A nanobody against an Anaerolineae metal-sulfur cluster assembly factor

The starting design is a nanobody (VHH) modelled against a metal-sulfur cluster assembly factor from Anaerolineae.

Target sequence: MTGLGSYSETKIERGEVEAIREALRGVFDPEIGMSVVDLGLIREIIPTEEGVEIKMILTTPFCPLASLMVSQVQSAAESAVDRPVKVTLGTEPWHPSMMSREWPA

Starting nanobody: QVQLVESGGGLVQAGGSLRLSCAASGSVSSIFLMGWYRQAPGKERELVAAILVGDGNAYYADSVKGRFTISRDNAKNTVYLQMNSLKPEDTAVYYCAAMLRGSLPTYWGQGTQVTVSS

This is the structural model for those sequences.
Amino acid sequence: MTGLGSYSETKIERGEVEAIREALRGVFDPEIGMSVVDLGLIREIIPTEEGVEIKMILTTPFCPLASLMVSQVQSAAESAVDRPVKVTLGTEPWHPSMMSREWPA
Amino acid sequence: QVQLVESGGGLVQAGGSLRLSCAASGSVSSIFLMGWYRQAPGKERELVAAILVGDGNAYYADSVKGRFTISRDNAKNTVYLQMNSLKPEDTAVYYCAAMLRGSLPTYWGQGTQVTVSS
Repeated sequence: MTGLGSYSETKIERGEVEAIREALRGVFDPEIGMSVVDLGLIREIIPTEEGVEIKMILTTPFCPLASLMVSQVQSAAESAVDRPVKVTLGTEPWHPSMMSREWPA
Repeated sequence: QVQLVESGGGLVQAGGSLRLSCAASGSVSSIFLMGWYRQAPGKERELVAAILVGDGNAYYADSVKGRFTISRDNAKNTVYLQMNSLKPEDTAVYYCAAMLRGSLPTYWGQGTQVTVSS
């Protein structure tokens, strides 16, 4: 019978997503000076058996600082949880409606 | 501090065109995104179009894609909204907005009325 363990792990996984999102508020786009979370660049945070997968995008496809941003996201997420984190860049085009700081919010 | 001044609104028949302008002045070097929102009576304000100041990439609400075009004159710190094939549901007050880098506030213009008659 594994129901109690299963419930506890699901609650821990939701806590991991929130912990990672909070840590990522401290990672900034160096050109814009807004967090990757506020800009809506963090598209998915998915706990798996092997660790946590994060899908992110950039505001422009030719960002010269892309690898630095990916590294900072990975480091901040790994500091928030005790599991490996894999960050991948997606191809979804960024749109201003993805920002959590809309006018007037 | 940034000031935004809109112009170009008015009354137009359905199927017609208007061009809105928004001139930015003041501390304009901190602006990274400029755009247009609209608000019809009894409705929430919605994003219409936006343009990144740096690389000039433009973005549109689904409801206006193919009909509206946003553009920017870098030398004048002015954005334009060309509105073609206007419909009565485009009737709204159109607000220019500028989002600044970092934690700086978003600035708004006073709005310009667009009325599309059938």

Numbering runs sequentially along each chain and follows no antibody scheme. The binder's Phe32 (CDR1) and Arg101 (CDR3) meet a target loop around Ile32, whose backbone hydrogen-bonds to that of binder Gly102. In CDR2, Leu52, Tyr59 and Tyr60 lie along a second target loop, Trp94 to Pro96. The binder's Leu33, Tyr37, Met99, Thr106 and Trp108 gather around target Trp103.

All structures and outcomes here come from computed models and an assessment of their interfaces, not from measurement. Every swap is in the binder, and each variant is built on the running best, initially the starting design.

Variant 1. Arg101→Lys changes a CDR3 residue that rests against target Ile32. Following this swap, the target is predicted to be bound about as well as by the running best, which stays in place. Lysine keeps the Ile32 contact, probably because both side chains offer a long hydrocarbon stem beneath a positive tip.

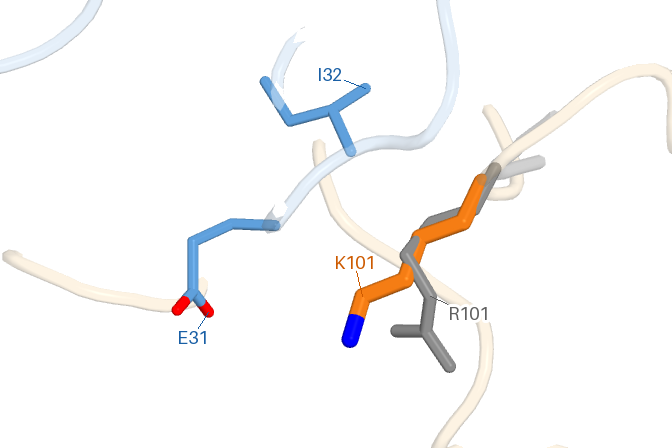
Arg101→Lys beside target Glu31 and Ile32, with the old side chain gray, the new one orange and target residues blue. Only one of the repeated predictions is pictured each time, with dashes for its possible hydrogen bonds; the text goes by what most predictions agree on, which may be fewer bonds.

Variant 2. Phe32→His + Tyr59→His replaces two rings, the first touching target Ile32 and Met34, the second target Trp94, His95 and Pro96. The predicted effect on binding is a large reduction, and the pair is dropped. The model finds no reliable placement for the binder. Histidine may be too small and polar for these largely hydrophobic surfaces, though either swap could be responsible.

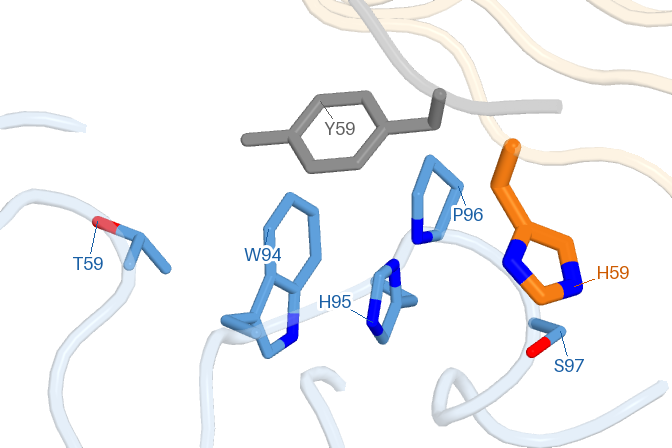
Tyr59→His with target Trp94, His95 and Pro96.

Variant 3. In Phe32→Trp + Asp55→Gln, the outgoing phenylalanine touches target Ile32 and Met34, while the CDR2 aspartate only grazes target Thr60. Under these swaps, predicted affinity moves upward, giving a new running best. Trp32 keeps the old partners and also reaches target Leu39, Trp94 and Met99. Gln55 settles against Thr60, while binder Leu52 loses its hold on Trp94. The larger ring plausibly fills a hydrophobic hollow between the two loops, but this variant cannot divide the credit.

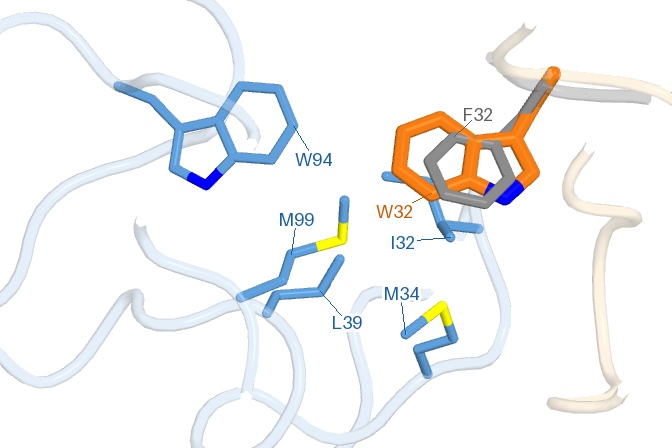
Phe32→Trp among target Ile32, Met34, Leu39, Trp94 and Met99.

Variant 4. Next comes Leu33→Phe + Met99→Ile + Leu104→Trp. Leu33 touches target Pro96, binder Met99 touches target Met34, Met99 and Trp103, and Leu104 skims target Met34 and Asp38. The target is expected to be bound less well than by the running best, so none is kept. Phe33 adds target Met99, but Ile99 loses Trp103, Trp104 finds no lasting partner, and Gln55 leaves Thr60. The reshaped side chains may fit less snugly as a group.

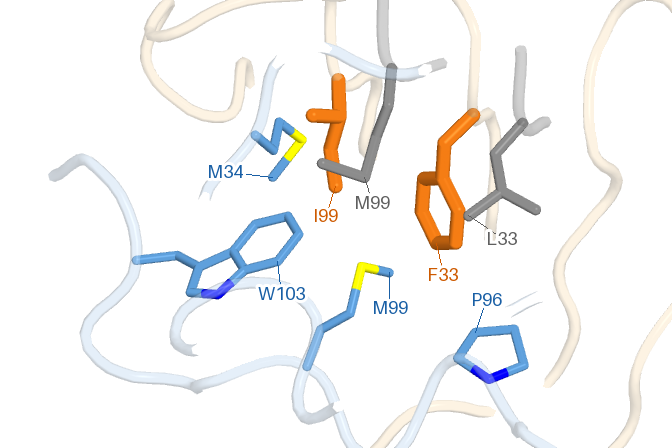
Met99→Ile and Leu33→Phe near target Met34, Pro96, Met99 and Trp103.

Variant 5. Trp32→Phe shrinks the ring that spans target Ile32, Met34, Leu39, Trp94 and Met99, leaving Gln55 in place. Judged against the running best, the computed effect is a reduction in binding, so Trp32 stays. Phenylalanine reaches only Ile32 and Met34, and binder Tyr60 loses its backbone hydrogen bond to target His95. This isolates the value of the tryptophan, which probably lies in bridging both loops.

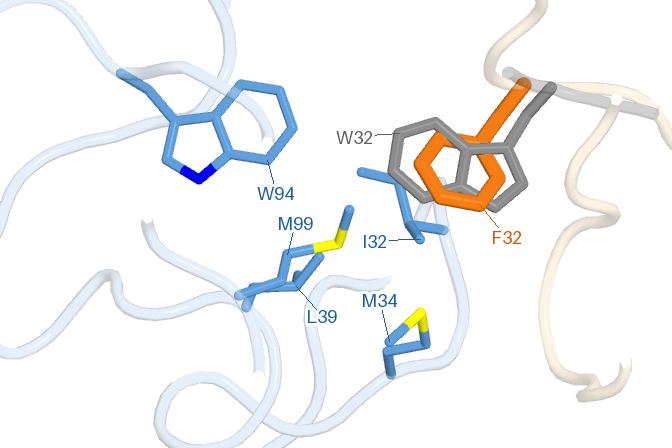
Trp32→Phe with target Ile32, Met34, Leu39, Trp94 and Met99.

Variant 6. Met99→Arg puts a charge on the CDR3 residue lying against target Met34, Met99 and Trp103. Under this swap, modelled affinity hardly moves, and methionine is retained. Arginine touches only target Met99. The lost contacts appear to cost little, perhaps because a long, flexible side chain still covers enough of the surface.

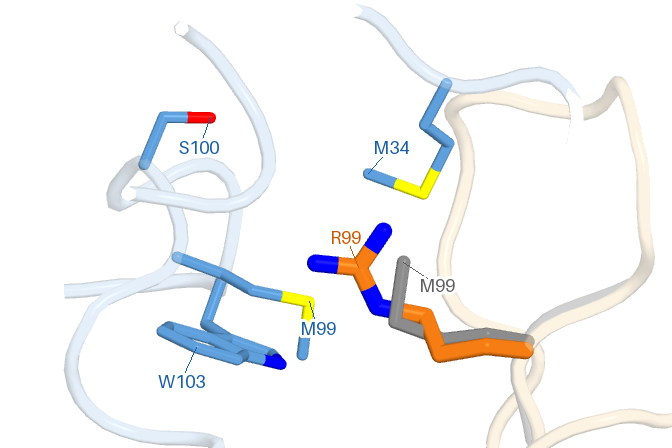
Met99→Arg near target Met34, Met99 and Trp103.

Variant 7. Arg101→Asp shortens the side chain resting on target Ile32 and reverses its charge. The target is then predicted to be bound far worse than by the running best, and the swap is discarded. No dependable binding arrangement emerges. Aspartate lacks the long stem of arginine or lysine, and its negative charge would probably be repelled by nearby target Glu31.

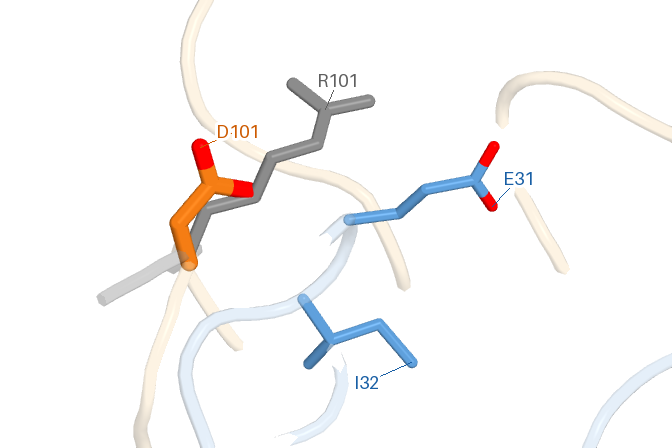
Arg101→Asp, overlaid on the earlier design's pose, beside target Glu31 and Ile32.

Variant 8. Leu33→Asp replaces the CDR1 side chain that meets target Pro96. The predicted effect is a steep reduction in binding, so leucine remains. The model cannot place this binder with confidence. Burying a carboxylate against proline would likely strip away its water without supplying a polar partner.

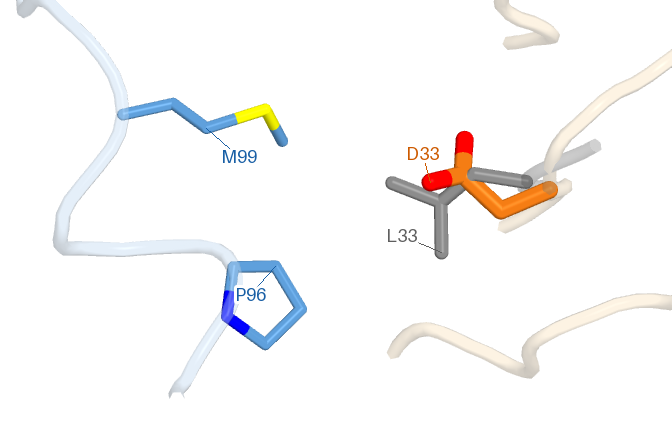
Leu33→Asp, overlaid on the earlier design's pose, near target Pro96 and Met99.

Variant 9. Thr106→Trp enlarges a CDR3 residue that touches target Trp103. Computed affinity stays roughly where it was, and the running best is unchanged. The new ring contacts target Met99 instead of Trp103, apparently trading one contact for another of similar worth.

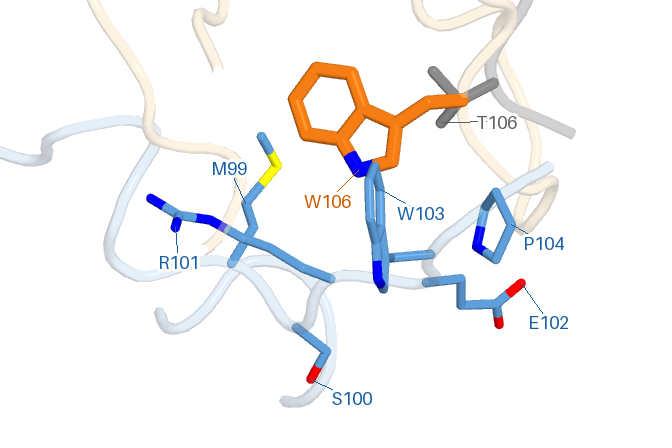
Thr106→Trp beside the target stretch from Met99 to Pro104.

Variant 10. Tyr59→Phe removes the hydroxyl from the ring lying along target Trp94, His95 and Pro96. Following this swap, the target is predicted to be bound better, and the variant becomes the running best. Phenylalanine keeps the same partners, while the binder's framework Leu47 loses contact with Pro96. The contacts do not explain the gain, though the hydroxyl may have been partly buried without a good hydrogen bond.

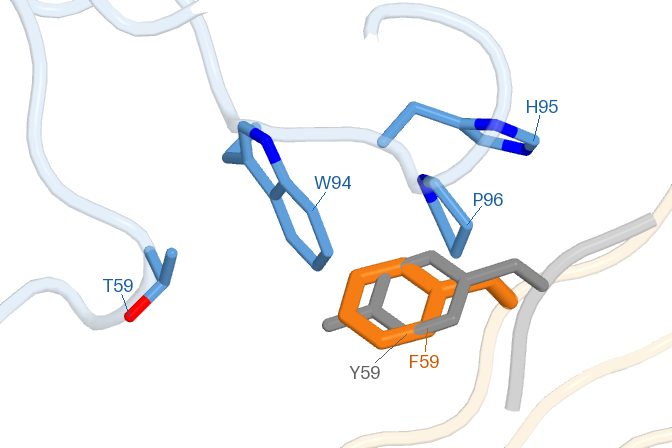
Tyr59→Phe with target Thr59, Trp94, His95 and Pro96.

Variant 11. Arg101→Lys returns, now in a design where the arginine both touches target Ile32 and hydrogen-bonds to the backbone of target Glu31. The modelled effect on binding is about neutral, and the swap is not adopted. Lysine keeps Ile32 but loses the hydrogen bond, while binder Trp108 picks up target Ala105. That bond seems dispensable, or its loss is offset.

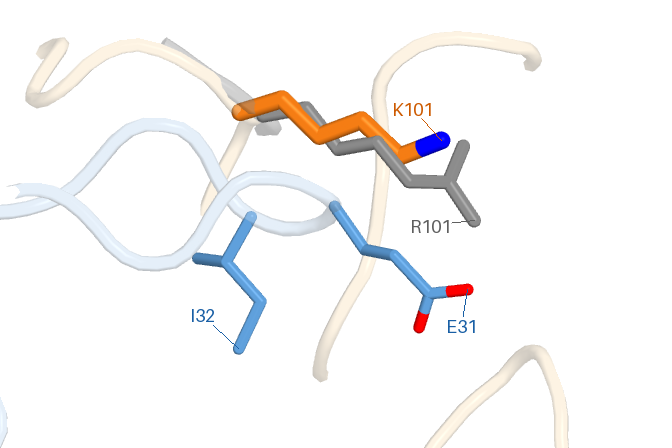
Arg101→Lys next to target Glu31 and Ile32.

Variant 12. Gly54→Arg + Ala97→Ser + Arg101→Lys alters CDR2 and CDR3 together. Gly54 has no steady partner, Ala97 touches target Trp103, and Arg101 meets target Glu31 and Ile32. Under these swaps, predicted affinity rises, and all three enter the running best. The binder shifts, and Arg54 forms a salt bridge with Glu31, which Lys101 now only brushes, along with Ile32. The binder's Ser97, Leu33 and Met99 no longer hold Trp103, while Leu47 regains Pro96. Since Lys101 alone was neutral, the salt bridge is an attractive explanation, but it cannot be separated from Ser97 or the shift.

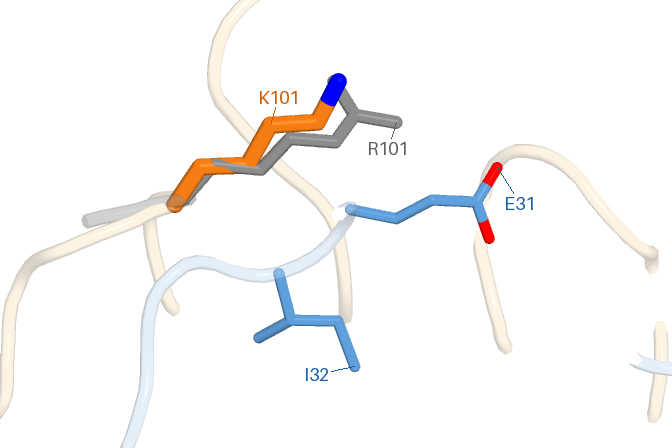
Arg101→Lys, one of this variant's swaps, with target Glu31 and Ile32.

Variant 13. Ala50→Val adds bulk to a CDR2 residue that just reaches target Pro96. The target is expected to be bound much less well than by the running best, so alanine stays. Valine presses against Pro96, and binder Leu47 and Trp108 gain target His95 and Pro104 respectively, but the Tyr60 backbone bond to His95 disappears. The branched side chain may wedge the loop out of position, a reminder that extra contact need not mean better fit.

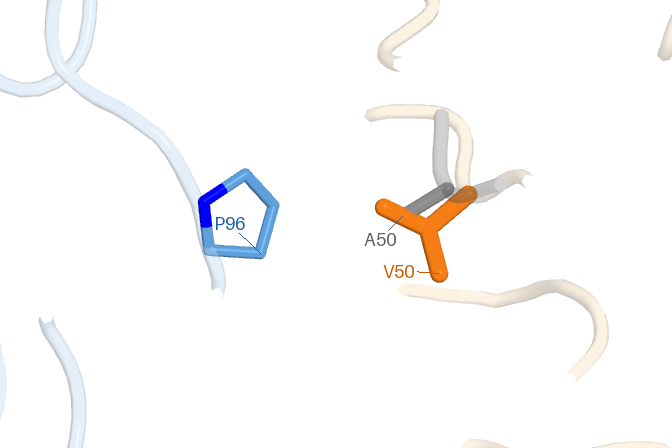
Ala50→Val beside target Pro96.

Variant 14. Leu33→Gly + Gly102→Arg removes one side chain and adds another. Leu33 now lightly touches target Pro96 and Met99, and Gly102 makes the backbone hydrogen bond with target Ile32. The computed effect is a large reduction in binding, and both are rejected. Gly33 makes no lasting contact, while Arg102 preserves the backbone bond. Binder Met99 loses target Met34, although Trp108 gains target Trp103 and Pro104. A cavity at 33 or crowding at 102 could each be the cause.

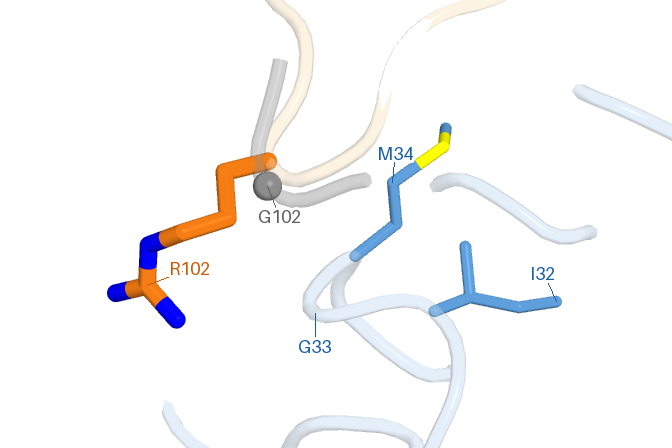
Gly102→Arg along target Ile32, Gly33 and Met34.

Variant 15. Phe59→Glu + Lys101→Val replaces the ring on target Trp94, His95 and Pro96 and the lysine skimming target Glu31 and Ile32. Predicted affinity falls sharply, leaving the running best as it is. The model yields no trustworthy complex. Glutamate probably makes a poor substitute for a flat hydrophobic face, and valine removes a positive charge near Glu31, but their shares are unknown.

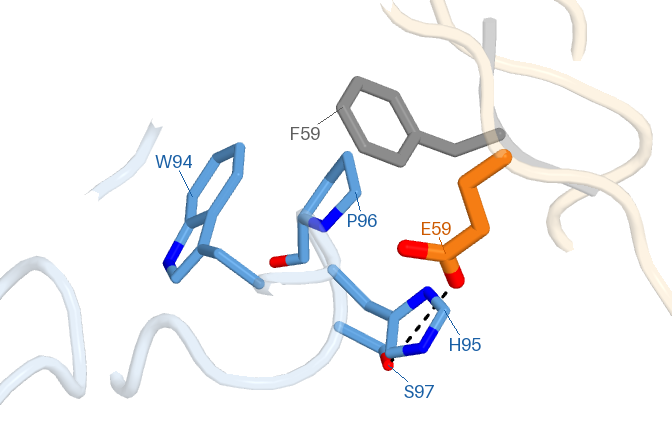
Phe59→Glu near target Trp94, His95, Pro96 and Ser97.

Variant 16. In Trp32→Ile + Leu52→Val + Gln55→Arg, the tryptophan bridges target Ile32, Met34, Leu39, Trp94 and Met99, the leucine grazes target Thr59, Thr60 and Trp94, and the glutamine rests on Thr60. The target is predicted to be bound far worse, and none is carried forward. The binder's position becomes uncertain. Losing the tryptophan is a likely contributor, given variant 5, though the other swaps may add to the damage.

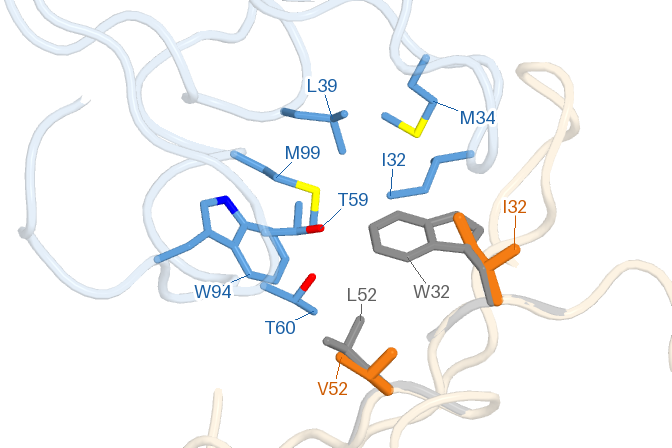
Trp32→Ile and Leu52→Val, overlaid on the earlier design's pose, among target Ile32, Met34, Leu39, Thr60 and Trp94.

Variant 17. Leu33→Phe + Phe59→Tyr enlarges the residue skimming target Pro96 and Met99 and restores the hydroxyl on the ring along target Trp94, His95 and Pro96. The modelled effect is a large drop in binding, so the pair is set aside. Phe33 meets its partners more fully, Tyr59 keeps the same ones, and binder Trp108 gains target Trp103. These contacts do not account for the drop. Variant 10 suggests that the hydroxyl costs something, and Phe33 may crowd Pro96.

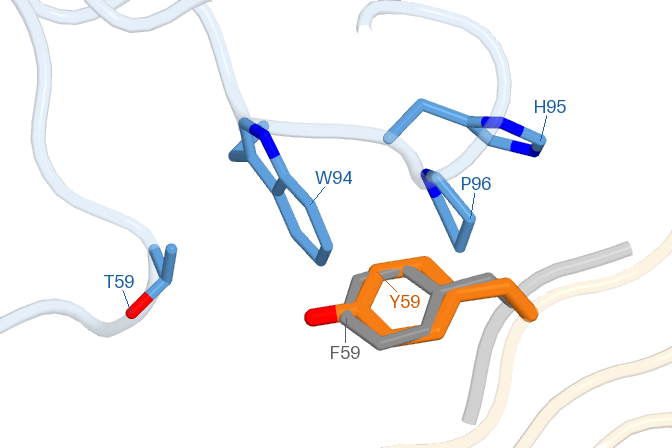
Phe59→Tyr with target Thr59, Trp94, His95 and Pro96.

Variant 18. Leu33→Ile + Lys101→Met + Leu104→Trp changes residues that lightly touch target Pro96 and Met99 (Leu33), graze target Glu31 and Ile32 (Lys101), and rest on target Asp38 and Trp103 (Leu104). Under these swaps, computed affinity moves downward, and they are not kept. Ile33 sits against Pro96, Met101 stays marginal, and Trp104 meets target Met34, Asp38 and Arg101. Binder Met99 regains Trp103, but the salt bridge from Arg54 to Glu31 breaks. That loss may outweigh the new contacts, though no single swap can be blamed.

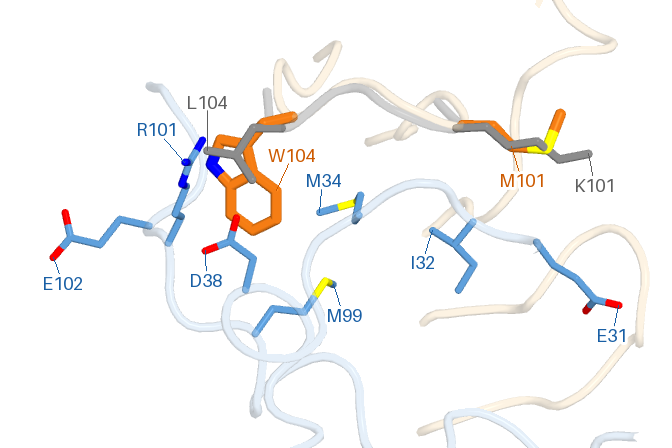
Leu104→Trp and Lys101→Met near target Glu31, Ile32, Met34, Asp38 and Arg101.

The overall best is variant 12, carrying Phe32→Trp + Gly54→Arg + Asp55→Gln + Tyr59→Phe + Ala97→Ser + Arg101→Lys. It is predicted to bind far better than the starting design, with moderate confidence in the modelled interface.

Final nanobody: QVQLVESGGGLVQAGGSLRLSCAASGSVSSIWLMGWYRQAPGKERELVAAILVRQGNAFYADSVKGRFTISRDNAKNTVYLQMNSLKPEDTAVYYCSAMLKGSLPTYWGQGTQVTVSS

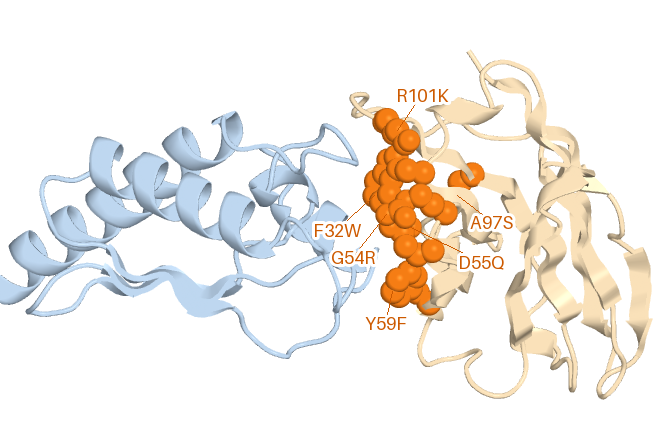
The whole final complex, with the target pale blue, the binder pale orange and side chains that differ from the start as orange spheres.

Against this target, the predictions favor a binder that grips both loops with hydrophobic rings. The best-supported choices are tryptophan at binder position 32, spanning target Ile32, Met34, Leu39, Trp94 and Met99, and phenylalanine at 59, along target Trp94 to Pro96. Backbone hydrogen bonds from Tyr60 to target His95 and from Gly102 to target Ile32 accompany them, with Leu47 on Pro96 and Leu104 on Asp38 and Trp103.

Near target Glu31, the models favor long, positive side chains: arginine or lysine at 101, and possibly the salt-bridging Arg54. Like Gln55 on target Thr60, Arg54 was never tested alone. Binder position 99 tolerates methionine or arginine, and 106 threonine or tryptophan, with no clear gain from either swap.

Around target Pro96, the predictions favor keeping the small Ala50 and the medium, nonpolar Leu33, since every variant that changed either fared worse, although most changes at 33 came with other swaps. They argue against aspartate at 33 or 101, valine at 50, a smaller side chain at 32 and, less certainly, polar replacements at 59.